Researcher: The target is tRNA(adenine(34)) deaminase: MNNKEEIFQKLYSLVRNAAKKDSVPIAAIVSNKKGEIIGIGQNKTNKNIVTSHAEIYAINQACKKIKASKLQDCTIWITVEPCMMCLGAIINAGIKKINYYLENEKFGFVKSNHTFDLSKMTIHKINDNKEKNDLKNIMQGFFLKLR

The starting minibinder is: QSPGEVARALRQARRDMRRIVRRLARRGESRSTIRFALSFELETFLQEVDASPAKLAAVTREMRAFIERQ

The two are predicted to dock like this:
């Protein structure tokens, strides 16, 4: 299994776990220059914390693991296009590489960002149909139960 | 779909979205996560409803306005 496949399989397990715990199934991973996973996060419900997003958990865990507050040369992998809050955290962490799977068309950074210059970042919307469908299926099943 | 069927589908979608907002808020989901959830549901609804382009545009505009107020 190549590095991207290993990362996706971990993201998939994280979103399944988030859904099992009745949280919107969003997950994030930070990998280092060697492709090793150094931070993981999943969406969690927490009435007292407005910043309880998968990306924030993954960034904070990575910083703790390497004992530094800067993640240059790292890549963040996110199941859903990050919002402006999480884009700010990614930039503040020094991360230059963003990979995401599902669009957040209205509230994601792609349409919402009018301030940050992203020209020196590498940003990819991953276009693997099987992987996107796997994530969409979990999301659709989760929201169907809330209807 | 007949106009009556589209109208009923739209009323159901509004009820579903209000229920989703209430349930996610009670669980402690952030405002941005709730807004994402509603946007995801709107796109799913728009793929399922069979209506004219003009009707779809009007419905989309109304539902996005609701989402922005959340």
């Amino acid at each position: 299994m190549n590095n991207k496949e290993e990362i996706f399989q971990k993201l998939y397990s994280l979103v399944r776990n988030a859904a099992k715990k009745d949280s919107v199934p969003i997950a994030a991973i930070v990998s280092n220059k060697k492709g090793e996973i150094i931070g993981i996060g999943q969406n969690k419900t927490n009435k007292n914390i407005v910043t309880s997003h998968a990306e924030i958990y993954a960034i904070n865990q990575a910083c703790k693991k390497i004992k530094a507050s800067k993640l240059q040369d790292c890549t963040i992998w996110i199941t859903v296009e990050p919002c402006m809050m999480c884009l700010g955290a990614i930039i503040n962490a020094g991360i230059k590489k963003i990979n995401y799977y599902l669009e957040n068309e209205k509230f994601g950074f792609v349409k919402s960002n009018h301030t940050f210059d992203l020209s020196k970042m590498t940003i990819h919307k991953i276009n693997d149909n099987k992987e996107k469908n796997d994530l969409k299926n979990i999301m659709q099943g989760f929201f169907l139960k809330l209807r | 779909q007949s106009p009556g069927e589209v109208a009923r589908a739209l009323r159901q979608a509004r009820r579903d979205m209000r229920r989703i907002v209430r349930r996610l808020a009670r669980r402690g989901e952030s405002r941005s996560t709730i807004r994402f959830a509603l946007s995801f549901e709107l796109e799913t609804f728009l793929q399922e409803v069979d209506a004219s382009p003009a009707k779809l545009a009007a419905v989309t505009r109304e539902m996005r306005a609701f989402i922005e107020r959340q």

Every structure and binding outcome here is computed rather than measured.

What is the verdict on the binder substitutions R19E/E41V: tighter, looser or the same?

Modeller: Looser, by prediction. Binder Arg19 in helix 1 hydrogen-bonds to the backbone of target Arg147, while Glu41 in helix 2 forms a salt bridge with its side chain. Glu19 only grazes that arginine, and Val41 keeps the contact with target Phe143 but cannot pair with a charge. Either loss could matter, and the starting design remains the parent sequence.

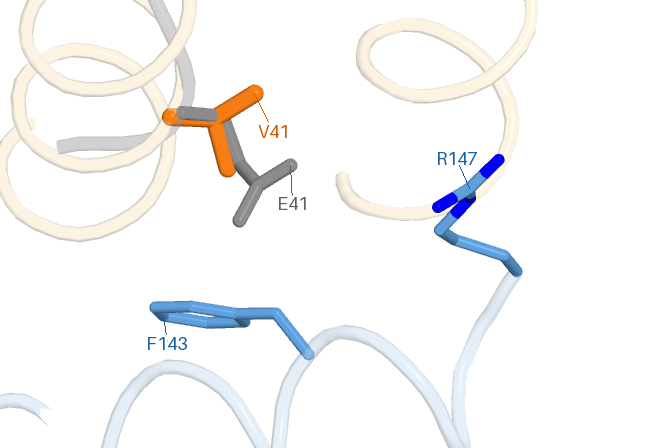
E41V beside target Phe143 and Arg147, with the old side chain gray, the new one orange and target residues blue. The close-ups each come from a single predicted structure, whose polar contacts are dashed; the text counts only contacts that most of the models share.

Researcher: Would you keep or drop I20Q/R23S/F36M?

Modeller: Drop it; predicted binding suffers greatly. Binder Ile20 and Arg23 rest against target Leu146, and Phe36 in helix 2 sits among target Ile26, Val80, Asn104 and Met139. Disturbing these largely hydrophobic contacts is a plausible cause, but the variant has no reliable pose to inspect.

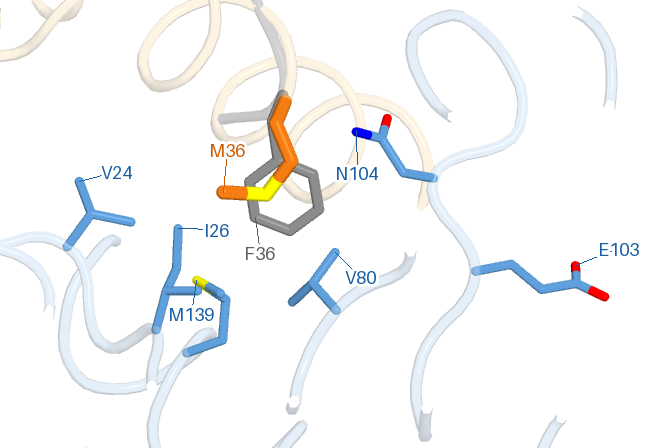
F36M near target Ile26, Val80, Asn104 and Met139.

Researcher: How does R27H stack up against the parent sequence?

Modeller: Roughly level in predicted binding, so it is not adopted. Binder Arg27, ending helix 1, hydrogen-bonds to the backbone of target Asp22. Histidine gives that up and leans on target Thr45, suggesting the bond is replaceable.

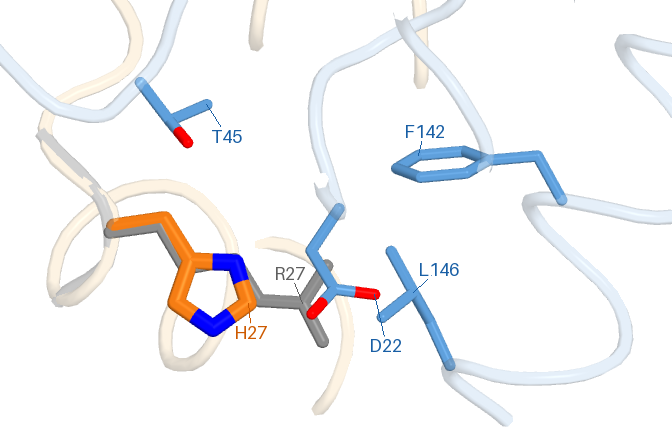
R27H with target Asp22, Thr45, Phe142 and Leu146.

Researcher: What is the expected outcome of R27E/F36Q?

Modeller: Probably much diminished binding. Glutamate puts a negative charge where the binder meets target Asp22, and glutamine offers a polar amide to the hydrophobic patch around target Ile26 and Val80. Both look unfavorable, though that is inference, since the variant cannot be placed with confidence.

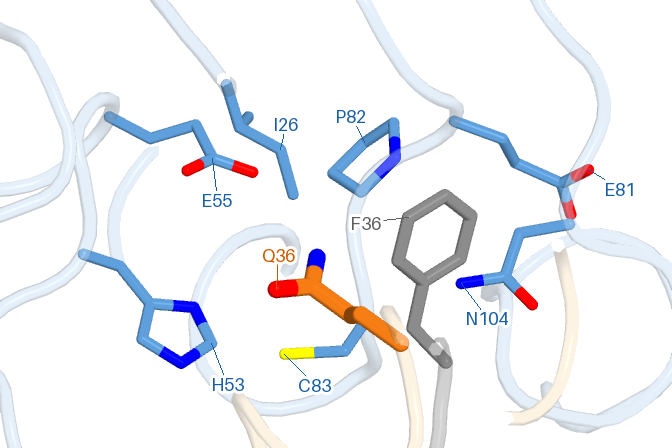
F36Q with target residues including Ile26, His53 and Asn104.

Researcher: Does F36L/F40M/E68Y weaken or strengthen the grip?

Modeller: It weakens the modelled grip. In the binder's helix 2, Leu36 no longer reaches target Met139, and Met40 loses target Gln140. In helix 3, Tyr68 still touches target Lys106 but forfeits the salt bridge. New polar contacts with target Lys136 and Gln140 apparently fail to compensate.

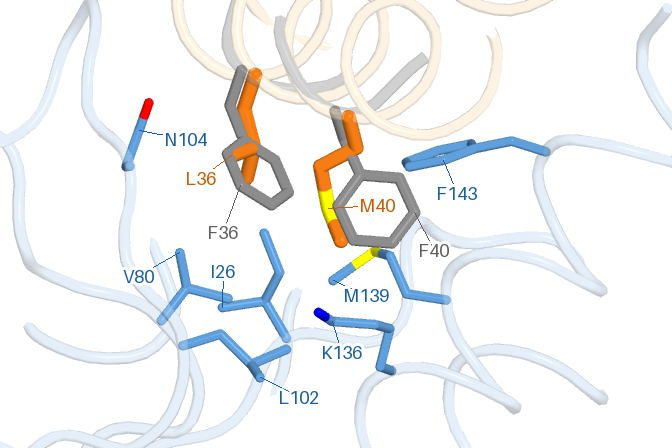
F36L and F40M near target Ile26, Val80, Met139 and Phe143.

Researcher: Does T33V/Q47E make the binder less effective?

Modeller: No, it is predicted to be more effective, and it becomes the parent sequence. Both positions lie in helix 2. Val33 meets target Val24 as threonine does, with a methyl replacing the hydroxyl, which should suit that nonpolar neighbor. Binder Gln47 has no steady partner, whereas Glu47 forms a salt bridge with target Lys136. This step cannot divide the credit.

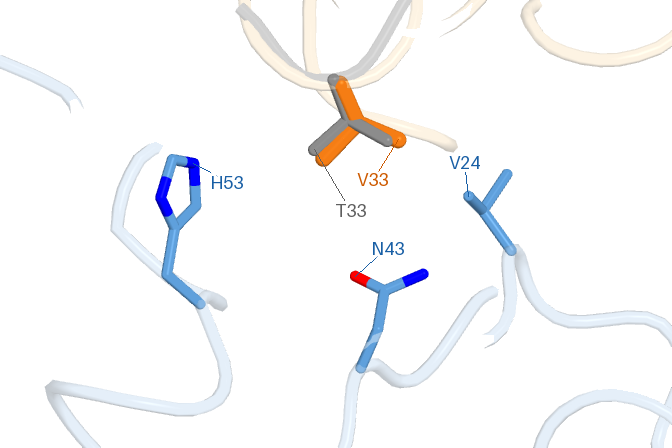
T33V with target Val24, Asn43 and His53.

Researcher: Is R27M/S32Q/R35W tighter, looser or the same?

Modeller: Looser, as computed. Binder Met27 loses the hydrogen bond to target Asp22, and Gln32 trades serine's bond to target His53 for contact with Cys83 and Phe107. Binder Trp35 covers target Lys106 as well as Phe107, but binder Phe36 loses target Ile26. The added bulk may shift helix 2.

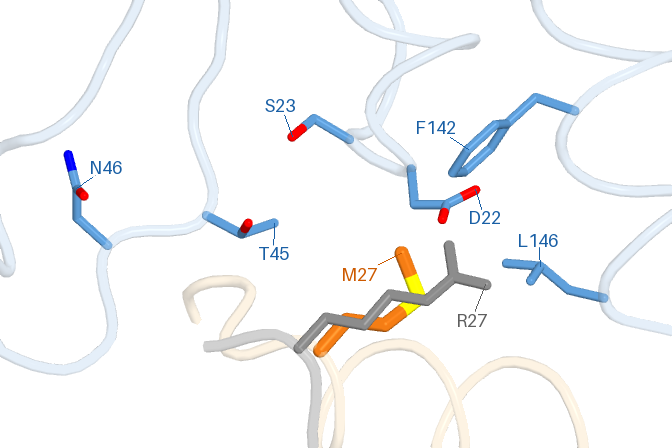
R27M near target Asp22, Thr45 and Asn46.

Researcher: Would you keep T60D or drop it?

Modeller: Keep it; predicted binding improves, making this the parent sequence. Binder Thr60 in helix 3 has no lasting target contact, while aspartate reaches target Lys106. Attraction between their opposite charges is the likely benefit, although contacts elsewhere also rearrange.

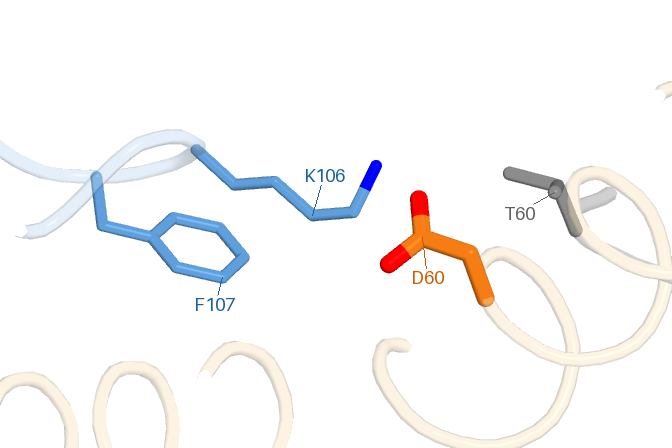
T60D with target Lys106 and Phe107, the old binder laid onto the new pose.

Researcher: How does D16S compare with that parent sequence?

Modeller: Far behind it in predicted binding. Binder Asp16 in helix 1 lies against target Arg147, which serine hardly reaches, and binder Ile20 also loses target Phe143. A negative charge beside that arginine may help seat the helix.

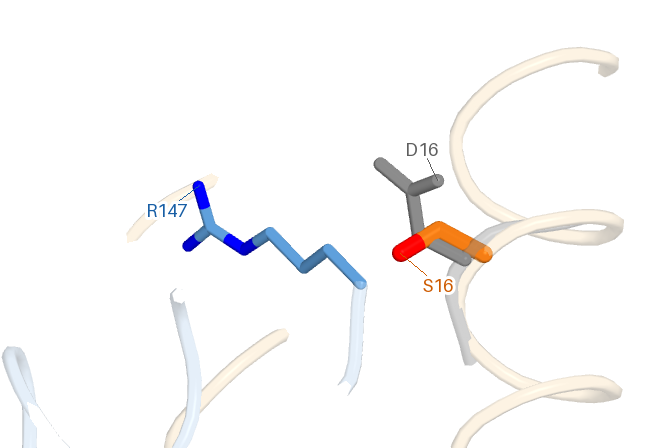
D16S beside target Arg147.

Researcher: What should we expect from R19W/E29L?

Modeller: Much weaker predicted binding, with no trustworthy pose. Glu29, in the binder's loop, hydrogen-bonds to target Asn43 and the backbone of target Val24, which a leucine side chain cannot do. Tryptophan also puts a bulky ring where binder Arg19 meets target Arg147, so either substitution could be responsible.

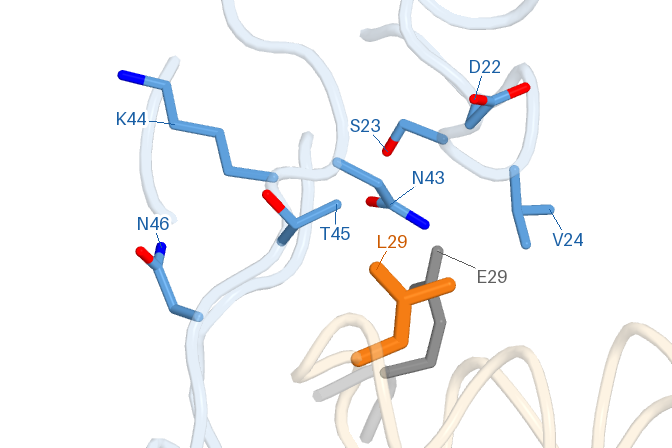
E29L near target Val24, Asn43 and Thr45.

Researcher: Does R23Y/S39T strengthen or weaken the hold?

Modeller: It sharply weakens the predicted hold. Binder Tyr23 swaps arginine's hydrogen bond to the backbone of target Leu146 for one to target Asp22, while binder Ile20 and Leu24 both lose Leu146. In helix 2, Ser39 fits against target Lys106 and Phe107, but threonine only brushes the latter. The lost packing seems to outweigh the new contacts.

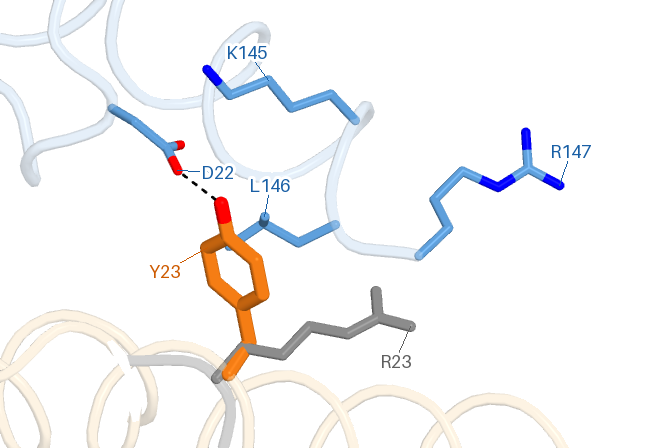
R23Y with target Asp22, Lys145, Leu146 and Arg147.

Researcher: Does T44L/L46T leave the binder less effective?

Modeller: No, it is modelled as about equally effective, and the parent sequence stays. In helix 2, Thr44 only skims target Gln140 and Arg147, whereas leucine settles against Gln140. Binder position 46 has no steady target contact with either side chain.

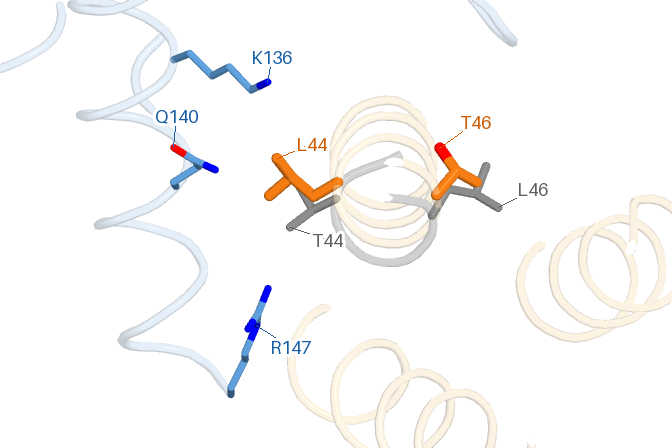
T44L and L46T with target Lys136, Gln140 and Arg147.

Researcher: What is the verdict on G28F/E41I?

Modeller: Looser predicted binding. Gly28, in the binder's loop, shares a backbone hydrogen bond with target Asn46; phenylalanine loses it and touches target Lys47, perhaps because the turn needs glycine's flexibility. Binder Ile41 keeps target Phe143 but loses the salt bridge to Arg147, as valine does there. Neither effect is isolated.

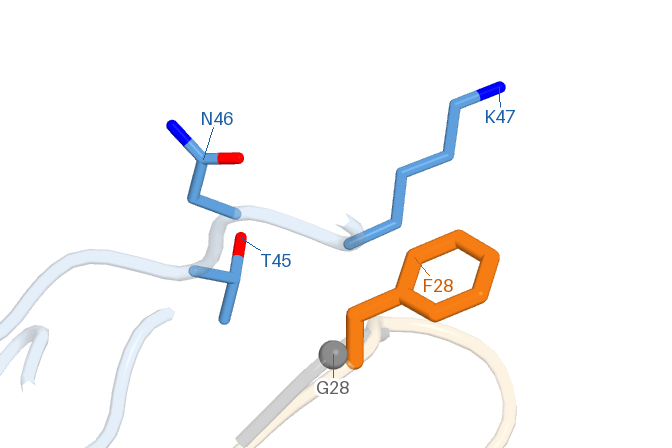
G28F with target Thr45, Asn46 and Lys47.

Researcher: Would you keep T44L on its own?

Modeller: Drop it; computed binding suffers. Leucine again meets target Gln140, but the binder's helix 1 loses contacts with target Phe143, Lys47 and Thr45, which may cancel gains elsewhere. The contacts do not explain why adding L46T avoids the penalty.

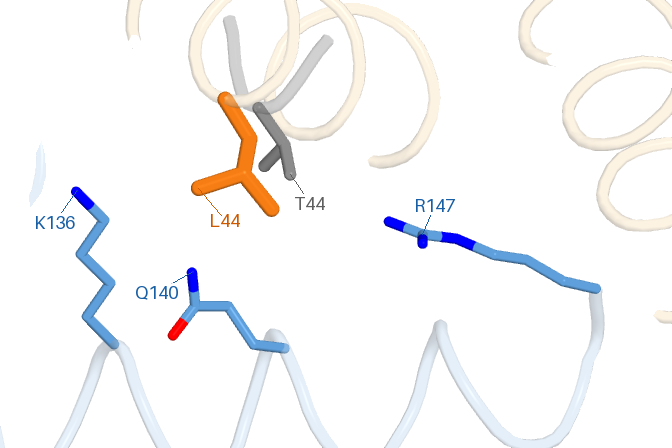
T44L with target Lys136, Gln140 and Arg147.

Researcher: Where does V33T/E43R/T44L stand against the parent sequence?

Modeller: Roughly level in the predictions, so it is not carried forward. Binder Glu43 in helix 2 has no steady partner, whereas arginine forms salt bridges with target Glu103 and Glu105. Binder Leu44 meets target Gln140, and Thr33 keeps target Val24 but loses valine's contact with His53. Gains and losses may balance.

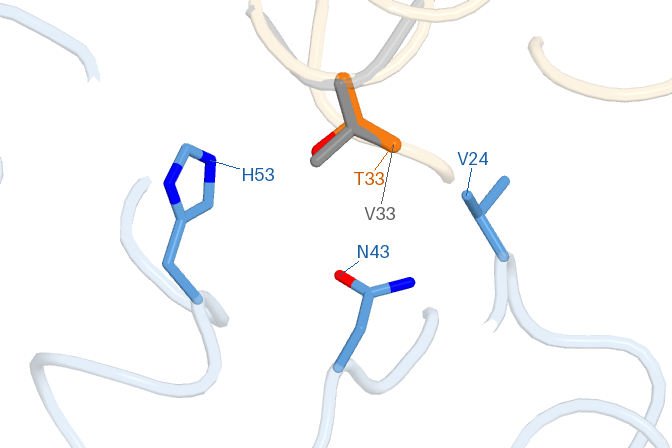
V33T with target Val24, Asn43 and His53.

Researcher: What is expected of E43R alone?

Modeller: Probably unchanged binding, and the parent sequence stands. Arginine's charge suits target Glu103 and Glu105, yet here it only grazes them. A complementary charge apparently adds little without a settled contact.

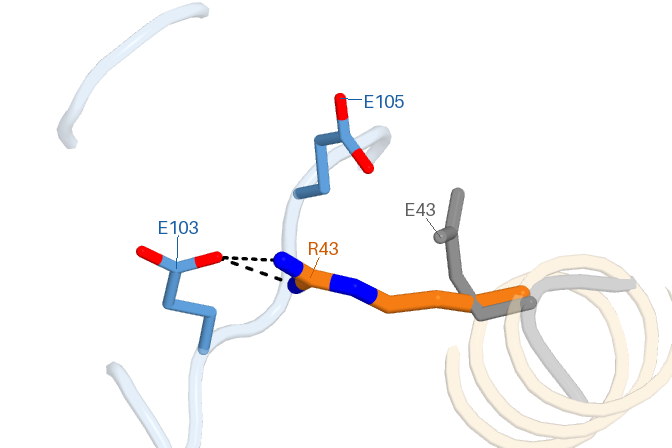
E43R with target Glu103 and Glu105.

Researcher: Does F40I weaken or strengthen the grip?

Modeller: It greatly weakens the predicted grip. Binder Phe40 spans target Lys136, Met139, Gln140 and Phe143, while isoleucine reaches only Met139 and Phe143. Its helix 2 neighbors Ser39 and Glu41 lose packing too. The broad ring seems to fill a surface that a shorter, branched side chain cannot.

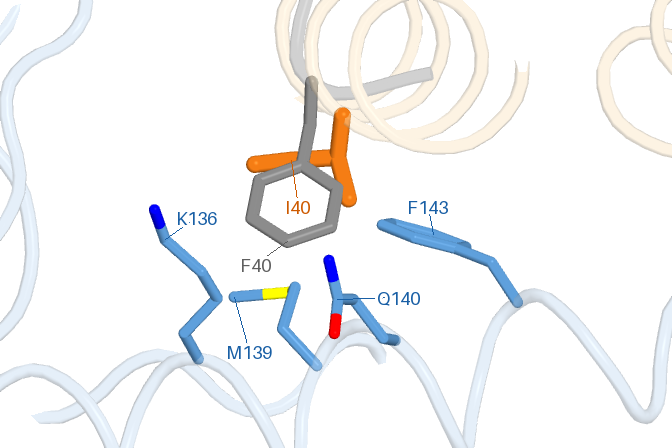
F40I with target Lys136, Met139, Gln140 and Phe143.

Researcher: Does L38F/E43R/T44L render the binder less effective?

Modeller: No, more effective by prediction, and it becomes the parent sequence. Binder Leu38 has no steady target contact, but Phe38 lies against target Lys106 and Phe107. Further along helix 2, Arg43 forms a salt bridge with target Glu105, and Leu44 meets target Gln140. Neither E43R nor T44L helps alone, which points to Phe38 or the combination, but no step isolates L38F.

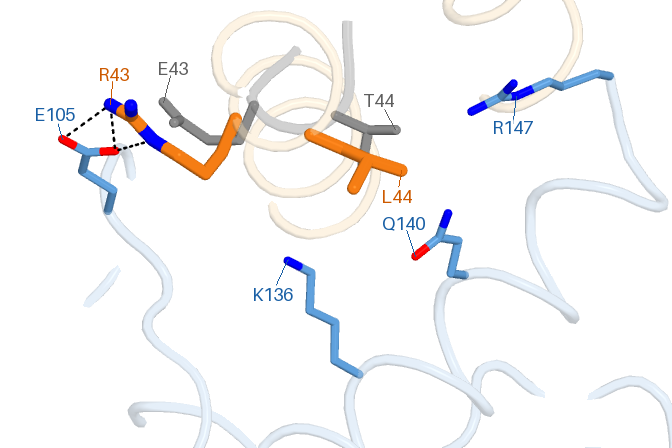
T44L and E43R with target Glu105, Lys136, Gln140 and Arg147.

Researcher: Is binding with R23A tighter, looser or the same?

Modeller: About the same, as modelled, so the parent sequence is retained. Alanine loses binder Arg23's hydrogen bonds to the backbone of target Leu146 and Arg147 but still touches Leu146. Those bonds therefore look dispensable, and their loss alone is unlikely to explain the steps containing R23S or R23Y.

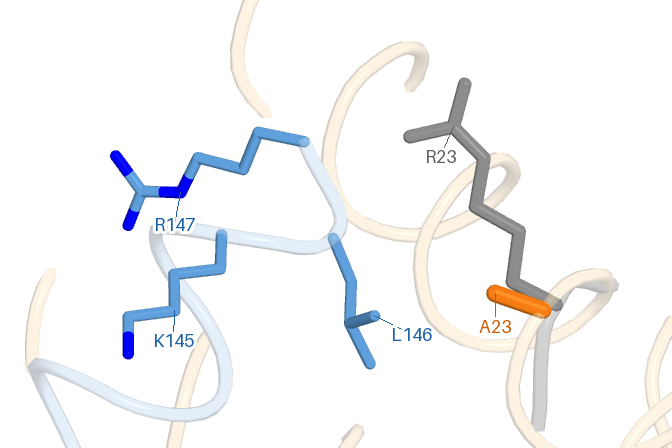
R23A with target Lys145, Leu146 and Arg147.

Researcher: Which design is best overall?

Modeller: The one carrying T33V/L38F/E43R/T44L/Q47E/T60D, predicted to bind far better than the start and with a confidently modelled interface: QSPGEVARALRQARRDMRRIVRRLARRGESRSVIRFAFSFELRLFLEEVDASPAKLAAVDREMRAFIERQ

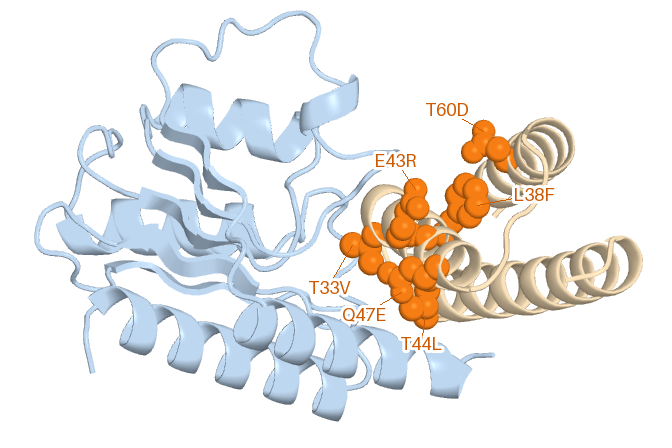
The final complex, with the target pale blue, the binder pale orange and side chains that differ from the start as orange spheres.

Researcher: What does this target want from a binder?

Modeller: The predictions favor large aromatic side chains on helix 2. Binder Phe40, against the target helix bearing Met139 and Phe143, has the clearest support. Binder Phe36 appears to suit the patch at target Ile26 and Val80, though every replacement comes with other substitutions. Around them, the best design uses hydrophobic packing: binder Ile20 and Leu24 on target Leu146, Val33 on target Val24, and Phe38 on target Lys106 and Phe107.

At the edges, the predictions favor acidic residues facing the target's basic ones. Single substitutions support binder Asp16 by target Arg147 and binder Asp60 by target Lys106. Binder Glu47 opposite target Lys136, and the reverse pairing of binder Arg43 with target Glu105, appear in gains only alongside other substitutions. Binder positions 23 and 27 tolerate alanine and histidine, respectively.

The predictions argue against giving up the ring at binder position 40 or the acid at 16. Less directly, they argue against replacing Phe36, making Glu41 hydrophobic, or disturbing the hydrogen bonds of the loop at Gly28 and Glu29. An added contact is favored only in context, as Leu44 shows, so each one should be weighed against what the rest of the interface loses.